Minibinder variants against Cyclic-phosphate processing Receiver domain-containing protein

The target is Cyclic-phosphate processing Receiver domain-containing protein.

Target sequence: MIDLWLDDERDPEDPRVQELFNADAGMVWVKTVDAAMARLRQGNVGFISLDHDLGTTATGYDLACWIEQRAFHNELPRLAWRVHSANTVGASAIRRAMENADRYWIDHERNASEPESSL

Starting binder sequence: GLSPAELREAYAEFVRGEIERNMEELGASPEVRALFAYFVSKPASEMTYDEFFRRILAVRRAIVEELERQRQ

Backbone model:
């Protein structure tokens, strides 16, 4: 399982980024939503830390919505997550989408252990 | 359990509800409300899931952008 660092500027191997933003040198650095989606589709991501502002029109919120949708359909393995954005509005939006994903993953896990459930 | 098509419809209804609550709780400009009205003008059954998701994402993004403007 790999850990993703979604950020267009801050290197997770930089000790200052580790100290200020709780990055880790073992994280795989992805700079774009498309790169993050490509890694997530491999099914081997156990954790992601998301920034909102990525220097493009696409944002970490776009990725969070994509994760939410895939989690709803049970098309993405459950992963842990954190937000490391200074954009407080964007960070709150990402958290809402990822909390929805958590709810869907929990529902799918419950259904798998209790096969009488509809879902 | 639900079929794939039934799950898509359930997700569509859920996300519409989320957007309505967000607009009511957070306030939305006339521009964001018009974009949402455009989105709901076509039933989910008349569009592909990719088209539906793109429309929903456009509204959700517009809400975040409006909140950013309000906070400045």
């Amino acid at each position: 399982m790999i850990d993703l660092w979604l950020d267009d500027e801050r290197d997770p191997e930089d000790p200052r980024v580790q100290e200020l933003f709780n990055a880790d040198a073992g994280m795989v650095w992805v700079k774009t939503v498309d790169a993050a989606m490509a890694r997530l589709r491999q099914g081997n991501v156990g954790f992601i830390s998301l920034d909102h502002d990525l220097g493009t029109t696409a944002t970490g919120y776009d990725l969070a919505c994509w994760i939410e949708q895939r989690a709803f359909h049970n098309e993405l393995p459950r992963l842990a997550w954190r937000v490391h954005s200074a954009n407080t509005v964007g960070a709150s939006a990402i958290r809402r989408a990822m909390e929805n994903a958590d709810r869907y993953w929990i529902d799918h896990e419950r259904n798998a252990s209790e096969p009488e459930s509809s879902l | 359990g639900l079929s794939p098509a039934e799950l898509r419809e359930a997700y569509a209804e859920f996300v519409r509800g989320e957007i309505e609550r967000n607009m009511e709780e957070l306030g939305a400009s006339p521009e964001v409300r018009a974009l949402f009205a455009y989105f709901v003008s076509k039933p989910a059954s008349e569009m592909t899931y990719d088209e539906f998701f793109r429309r929903i994402l456009a509204v959700r993004r517009a809400i975040v952008e409006e909140l950013e403007r309000q906070r400045q």

All structures and binding effects here are computed predictions, not experimental measurements.

Step 1 makes Y11M in the binder's first helix and is strongly disfavored by the calculation. Tyr11 hydrogen-bonds to target Glu68 and rests against target Gln69 and Phe72. Methionine has neither the hydroxyl nor the ring, which may be why the variant cannot be placed reliably on the target. The starting design remains the running best.

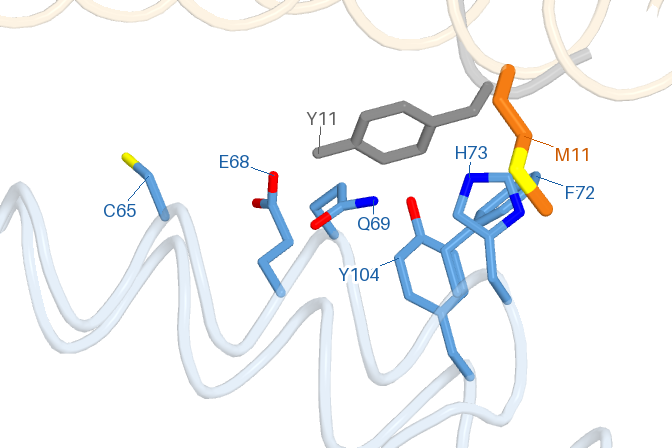
Y11M overlaid on the earlier pose near target Glu68, Gln69 and Phe72, with the old side chain gray, the new one orange and target residues blue. Only one of the repeated predictions is pictured each time, with dashes for its possible hydrogen bonds; a bond that most other predictions lack is treated as absent in the text.

Step 2 combines L2F with R61D, a pair expected to reduce affinity sharply. Binder Leu2, in a loop, touches target Leu119, while Arg61 in the binder's third helix forms a salt bridge with target Asp62. The variant has no dependable pose. Replacing that bridge with two neighboring negative charges is a plausible cause, although L2F may contribute.

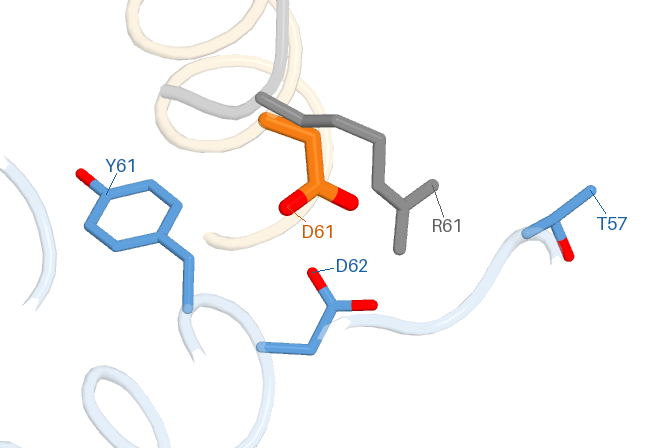
R61D overlaid on the earlier pose beside target Thr57, Tyr61 and Asp62.

In step 3, F53M and L57K together are heavily disfavored by the calculation. Binder Phe53 and Leu57, a turn apart on the third helix, jointly cover target Asp62, Cys65, Trp66 and Gln69. Removing the ring and adding a charge probably spoils this packing, but the new binding mode is uncertain and the two effects cannot be separated.

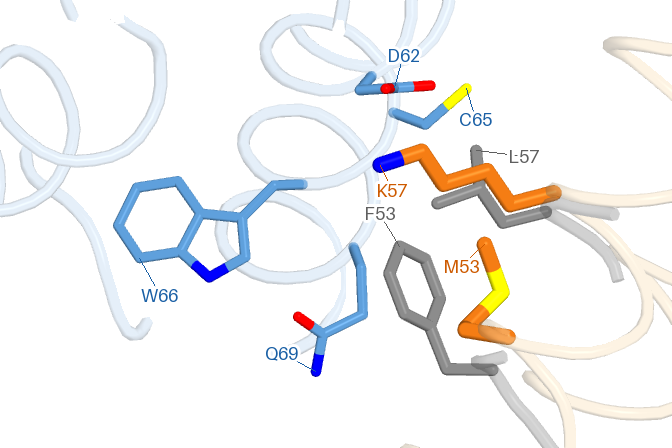
F53M and L57K overlaid on the earlier pose with target Asp62, Cys65, Trp66 and Gln69.

Step 4, Y11V, is expected to reduce affinity greatly, and no convincing complex emerges. Valine is short and cannot supply the hydrogen bond to target Glu68. Taken with methionine, it suggests that hydrophobicity alone does not replace tyrosine here.

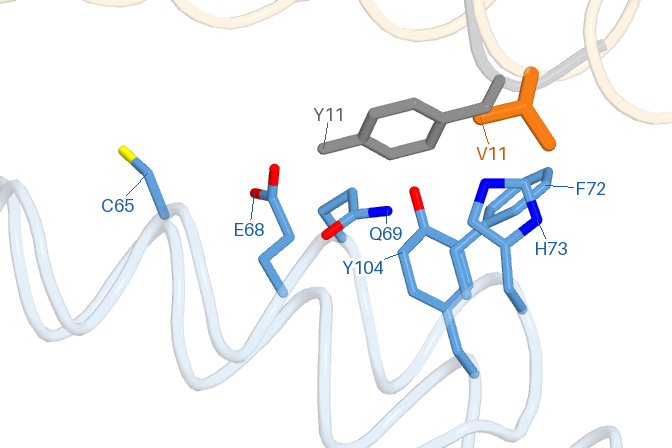
Y11V overlaid on the earlier pose among target Glu68, Gln69 and Phe72.

Step 5 pairs F53Y with L67R and leaves predicted affinity about level. Binder Tyr53 hydrogen-bonds to the backbone of target Asp62 and still touches Gln69, but gives up Cys65 and Trp66. Binder position 67 trades packing against target Val89 for a positive charge near target Arg96, and binder Tyr49 loses target His73. The contacts do not show why these changes cost so little. Neither mutation is kept.

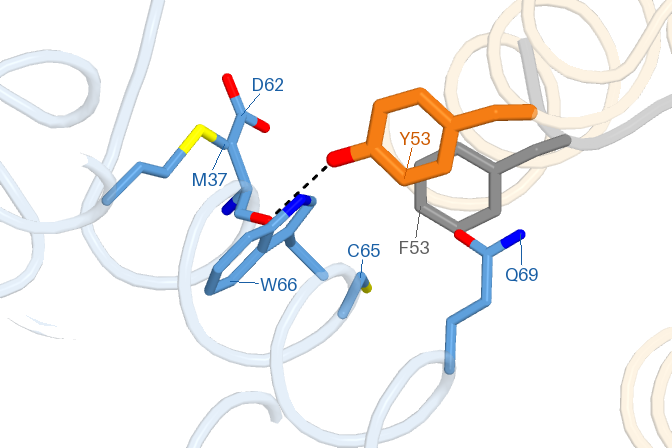
F53Y with target Asp62, Cys65, Trp66 and Gln69.

Step 6 places Y49E in the third helix and is strongly favored by the calculation. Binder Tyr49 lies against target Gln69 and His73, whereas the glutamate drops those contacts and sits near the like charge of target Glu75. The gain is therefore unexplained by the contacts. This variant becomes the running best.

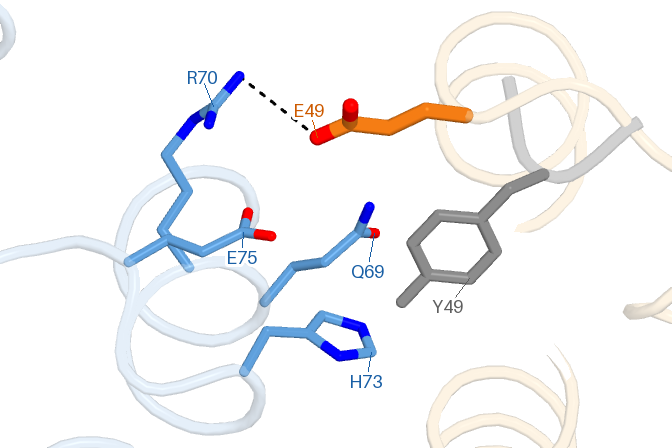
Y49E with target Gln69, Arg70, His73 and Glu75.

For R60V, in step 7, the expected reduction in affinity is large. Binder Arg60 lies along target Tyr61 and Cys65 and forms a salt bridge with target Glu68. Valine lacks both the reach and the charge, a likely reason that the variant has no well-defined pose.

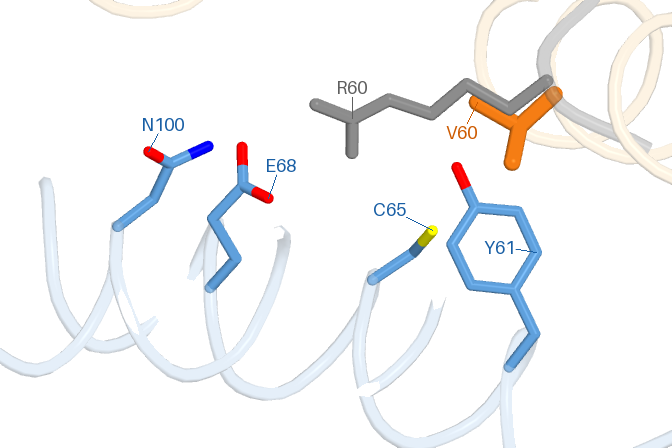
R60V overlaid on the earlier pose near target Tyr61, Cys65 and Glu68.

Step 8 applies F53Y alone, and the calculation strongly disfavors it. The tyrosine hydrogen-bonds to the backbone of target Asp62 and retains Cys65 and Trp66, but loses Gln69. Binder Ala10 also parts from target Phe72, and binder Glu18 loses its hydrogen bond to target Asn100. Accommodating the hydroxyl may shift the binder. Any such penalty seems to depend on context, since step 5, with binder Tyr49 and Arg67, is neutral.

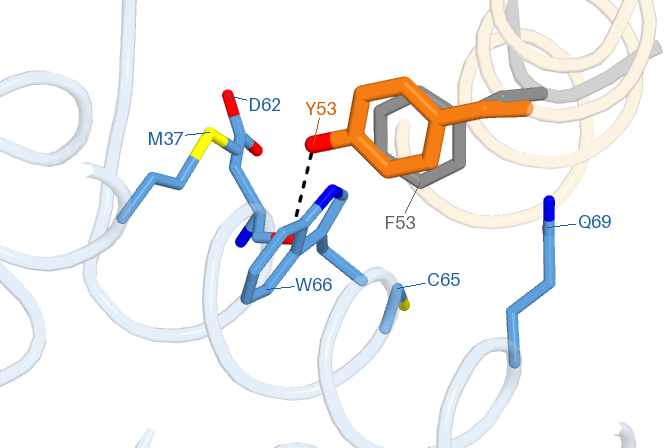
F53Y beside target Met37, Asp62, Cys65, Trp66 and Gln69.

Step 9 joins R60V to R71I and is expected to reduce affinity severely. Binder Arg71 touches target Val89 in the running best, but the variant's placement is too uncertain to describe. Losing binder Arg60 and its salt bridge could account for the result, as in step 7, so little is learned about isoleucine.

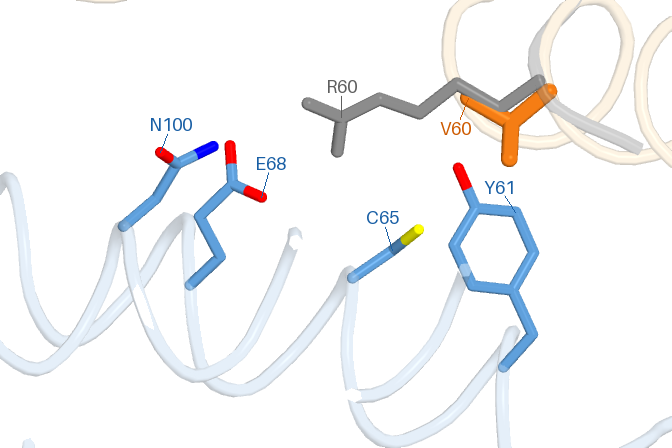
R60V overlaid on the earlier pose with target Tyr61, Cys65, Glu68 and Asn100.

Y38A and F53Y, in step 10, are strongly disfavored by the calculation. Position 38, on the binder's second helix, has no persistent target contact before or after. Binder Tyr53 keeps only target Gln69, leaving Cys65 and Trp66. Among other shifts, binder Phe14 moves from target Phe72 to Asn100 and Tyr104, and binder Tyr11 loses target Tyr104. Given step 8, F53Y may be enough to explain the drop.

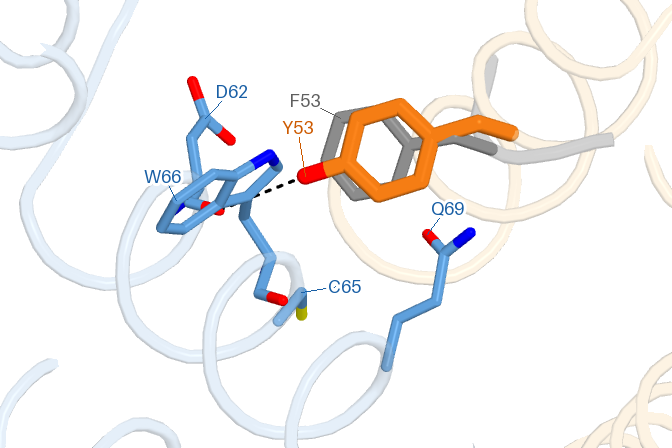
F53Y facing target Asp62, Cys65, Trp66 and Gln69.

Step 11 introduces F14I and R71A, which are expected to enhance affinity greatly. In the first helix, Ile14 preserves the phenylalanine's contact with target Phe72, while in the third, Ala71 only grazes target Val89, which the arginine rests against. Binder Leu7 replaces Ala10 against target Phe72. Smaller side chains may let the helices settle better, though neither mutation can be credited alone. Both enter the running best.

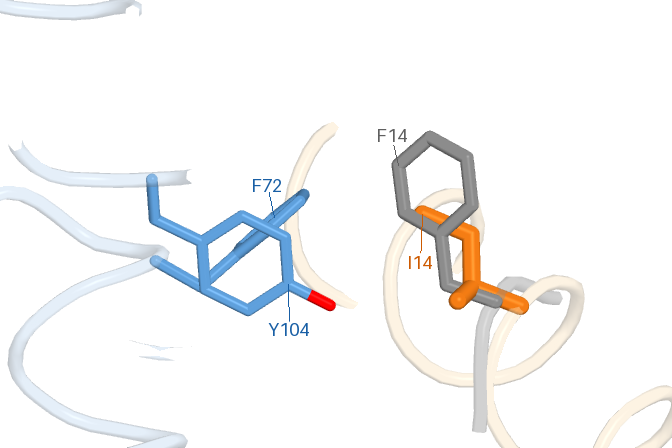
F14I with target Phe72 and Tyr104.

Step 12, A10I, is neither favored nor disfavored by the calculation. Isoleucine packs against target Phe72, which alanine hardly reaches, but binder Ile14 loses that same ring and binder Tyr11 loses target His73. Packing appears to be redistributed without net benefit, and Ala10 stays.

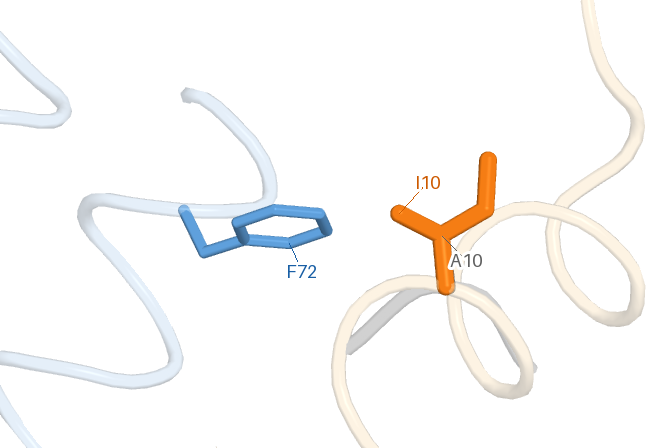
A10I next to target Phe72.

With R60I in step 13, affinity is expected to fall steeply, and no reliable pose is found. Isoleucine offers more hydrophobic surface than valine but is equally unable to pair with target Glu68. Both results point to a need for arginine's length and charge, although these branched residues also suit a helix less well.

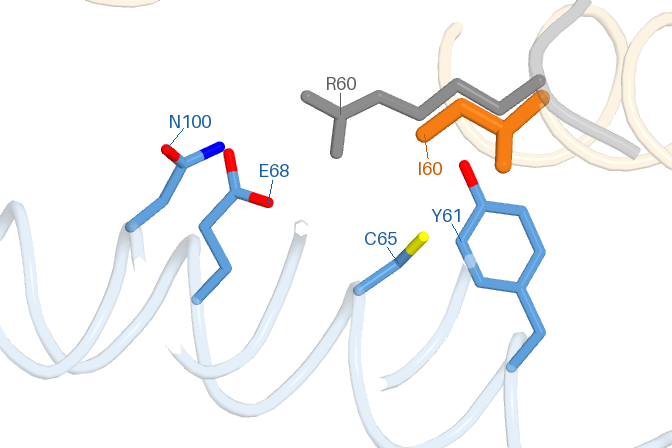
R60I overlaid on the earlier pose beside target Tyr61, Cys65 and Glu68.

Step 14 makes V64A in the third helix and is heavily disfavored by the calculation. Both side chains touch target Tyr61, so no lost partner explains the result. Valine's extra methyl groups presumably fill the space beside the ring more completely.

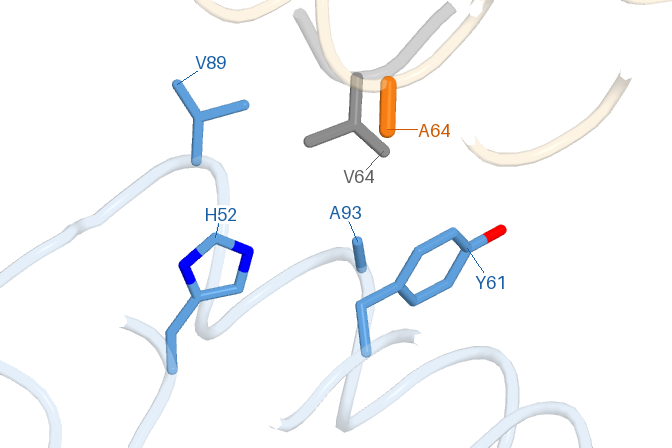
V64A among target His52, Tyr61, Val89 and Ala93.

Predicted affinity hardly moves with E68Q in step 15. Glutamine keeps the hydrogen bond to target Asn87 and the packing against Val89 while removing a negative charge near target Asp53. Binder Leu7 meanwhile loses target Phe72. Any relief from repulsion seems small or offset, and the binder retains Glu68.

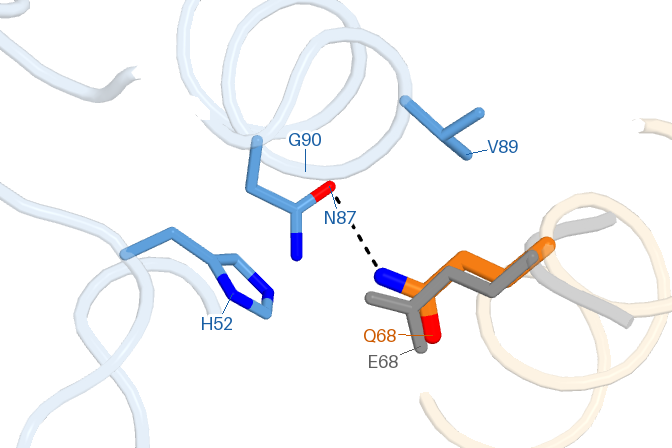
E68Q with target His52, Asn87, Val89 and Gly90.

Step 16, F52L in the third helix, is favored by the calculation. Phenylalanine rests on target Gln69, whereas leucine merely brushes it. Binder Glu49 gains a backbone hydrogen bond with target Gln69, plus a hydrogen bond and packing with target His73. The smaller residue may allow this closer approach, apparently outweighing the lost contacts of binder Ile14 with target Phe72 and binder Phe53 with target Gln69. F52L joins the running best.

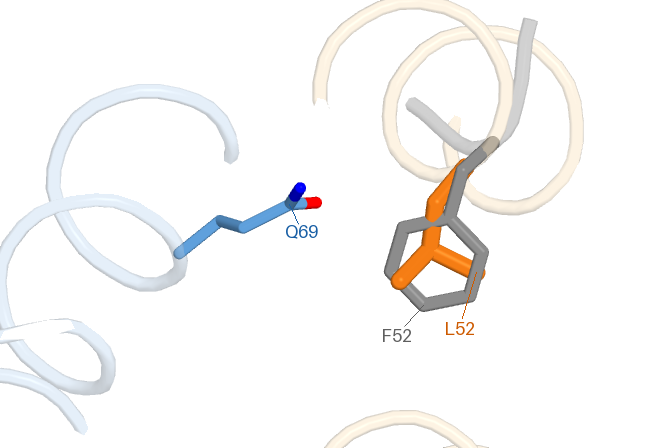
F52L beside target Gln69.

In step 17, E68M has no clear effect on expected affinity. Methionine gives up the hydrogen bond to target Asn87 and the like charge near Asp53, and packs against target His52 as well as Val89. Binder Ile14 regains target Phe72, and binder Val64 reaches target Ala93. Polar and nonpolar contacts seem roughly interchangeable here, and the mutation is not carried forward.

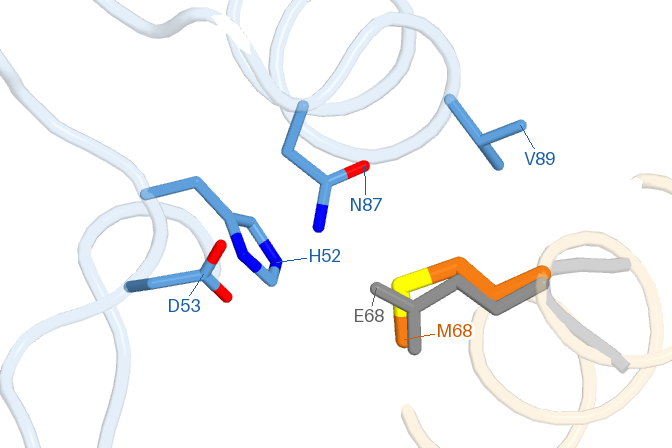
E68M with target His52, Asp53, Asn87 and Val89.

Step 18 combines G1Q with E49Y, and the calculation is indifferent to the pair. Binder Gln1 scarcely meets target Glu116. The restored Tyr49 loses glutamate's hydrogen bond to target His73, but bonds to the backbone of target Gln69 and Arg70 and packs against both, along with His73 and Glu75. Glutamate's advantage in step 6 may thus depend on the surrounding sequence, or G1Q may mask it. The running best is unchanged.

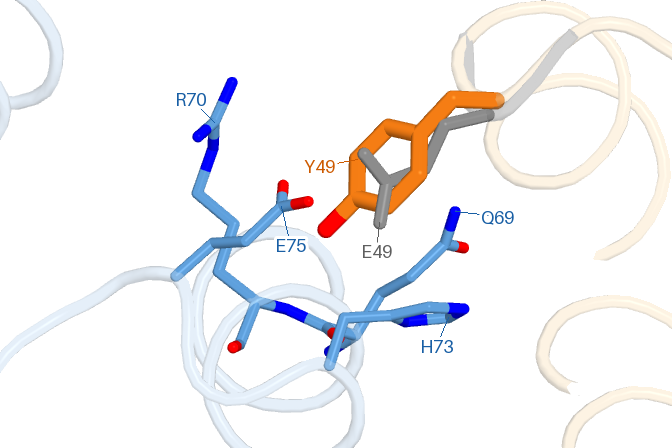
E49Y among target Gln69, Arg70, His73 and Glu75.

Step 19, L52P, is expected to reduce affinity. Leucine's light contact with target Gln69 disappears, as does the backbone hydrogen bond between binder Glu49 and that residue. Binder Leu7 and Tyr11 lose target Phe72 and His73, respectively, although binder Ile14 and Phe53 recover target Phe72 and Gln69. Proline lacks a backbone amide hydrogen and may distort the third helix. Leu52 stays.

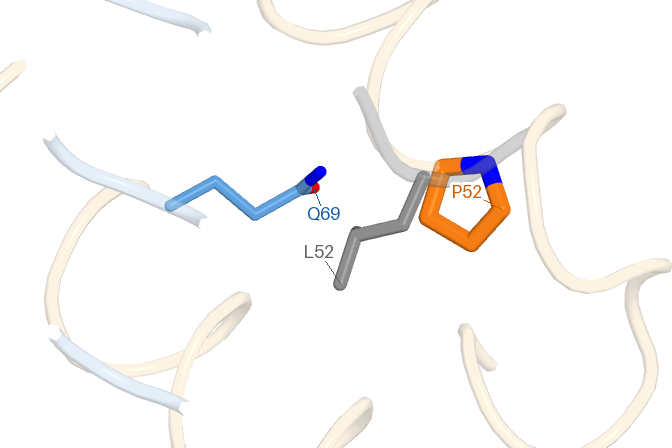
L52P beside target Gln69.

The best design overall is that of step 16, carrying F14I, Y49E, F52L and R71A. It is strongly favored over the start by the calculation, and its interface is predicted with confidence.

Final binder sequence: GLSPAELREAYAEIVRGEIERNMEELGASPEVRALFAYFVSKPASEMTEDELFRRILAVRRAIVEELERQAQ

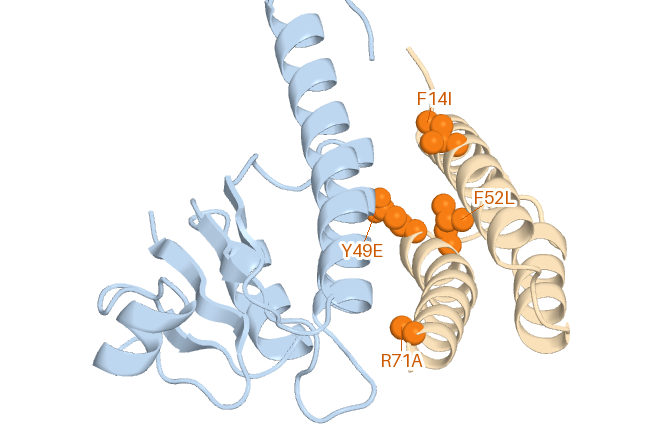
The final complex, with the target pale blue, the binder pale orange and side chains that differ from the start as orange spheres.

Against this target, the predictions favor a binder whose first and third helices cover the helical surface from target Tyr61 to His73. They favor tyrosine at binder position 11, hydrogen-bonding to target Glu68 and packing by Gln69 and Phe72, and arginine at binder position 60, pairing with the same glutamate. Phenylalanine at binder position 53 suits target Cys65 and Trp66, and position 64 calls for valine's bulk against target Tyr61. A hydrophobic Leu57 and a positive Arg61 on the binder, both by target Asp62, also look worth keeping, though each is changed only alongside another mutation.

Around this core, the predictions favor leucine over phenylalanine at binder position 52, and Ile14 with Ala71 as a pair. Glutamate at position 49 is favored in the starting background, with no clear edge later, and binder position 68 accepts glutamate, glutamine or methionine. They argue against methionine or valine at binder position 11, branched hydrophobic residues at 60, alanine at 64, proline at 52, tyrosine at 53 in most settings tried, and probably a negative charge at 61.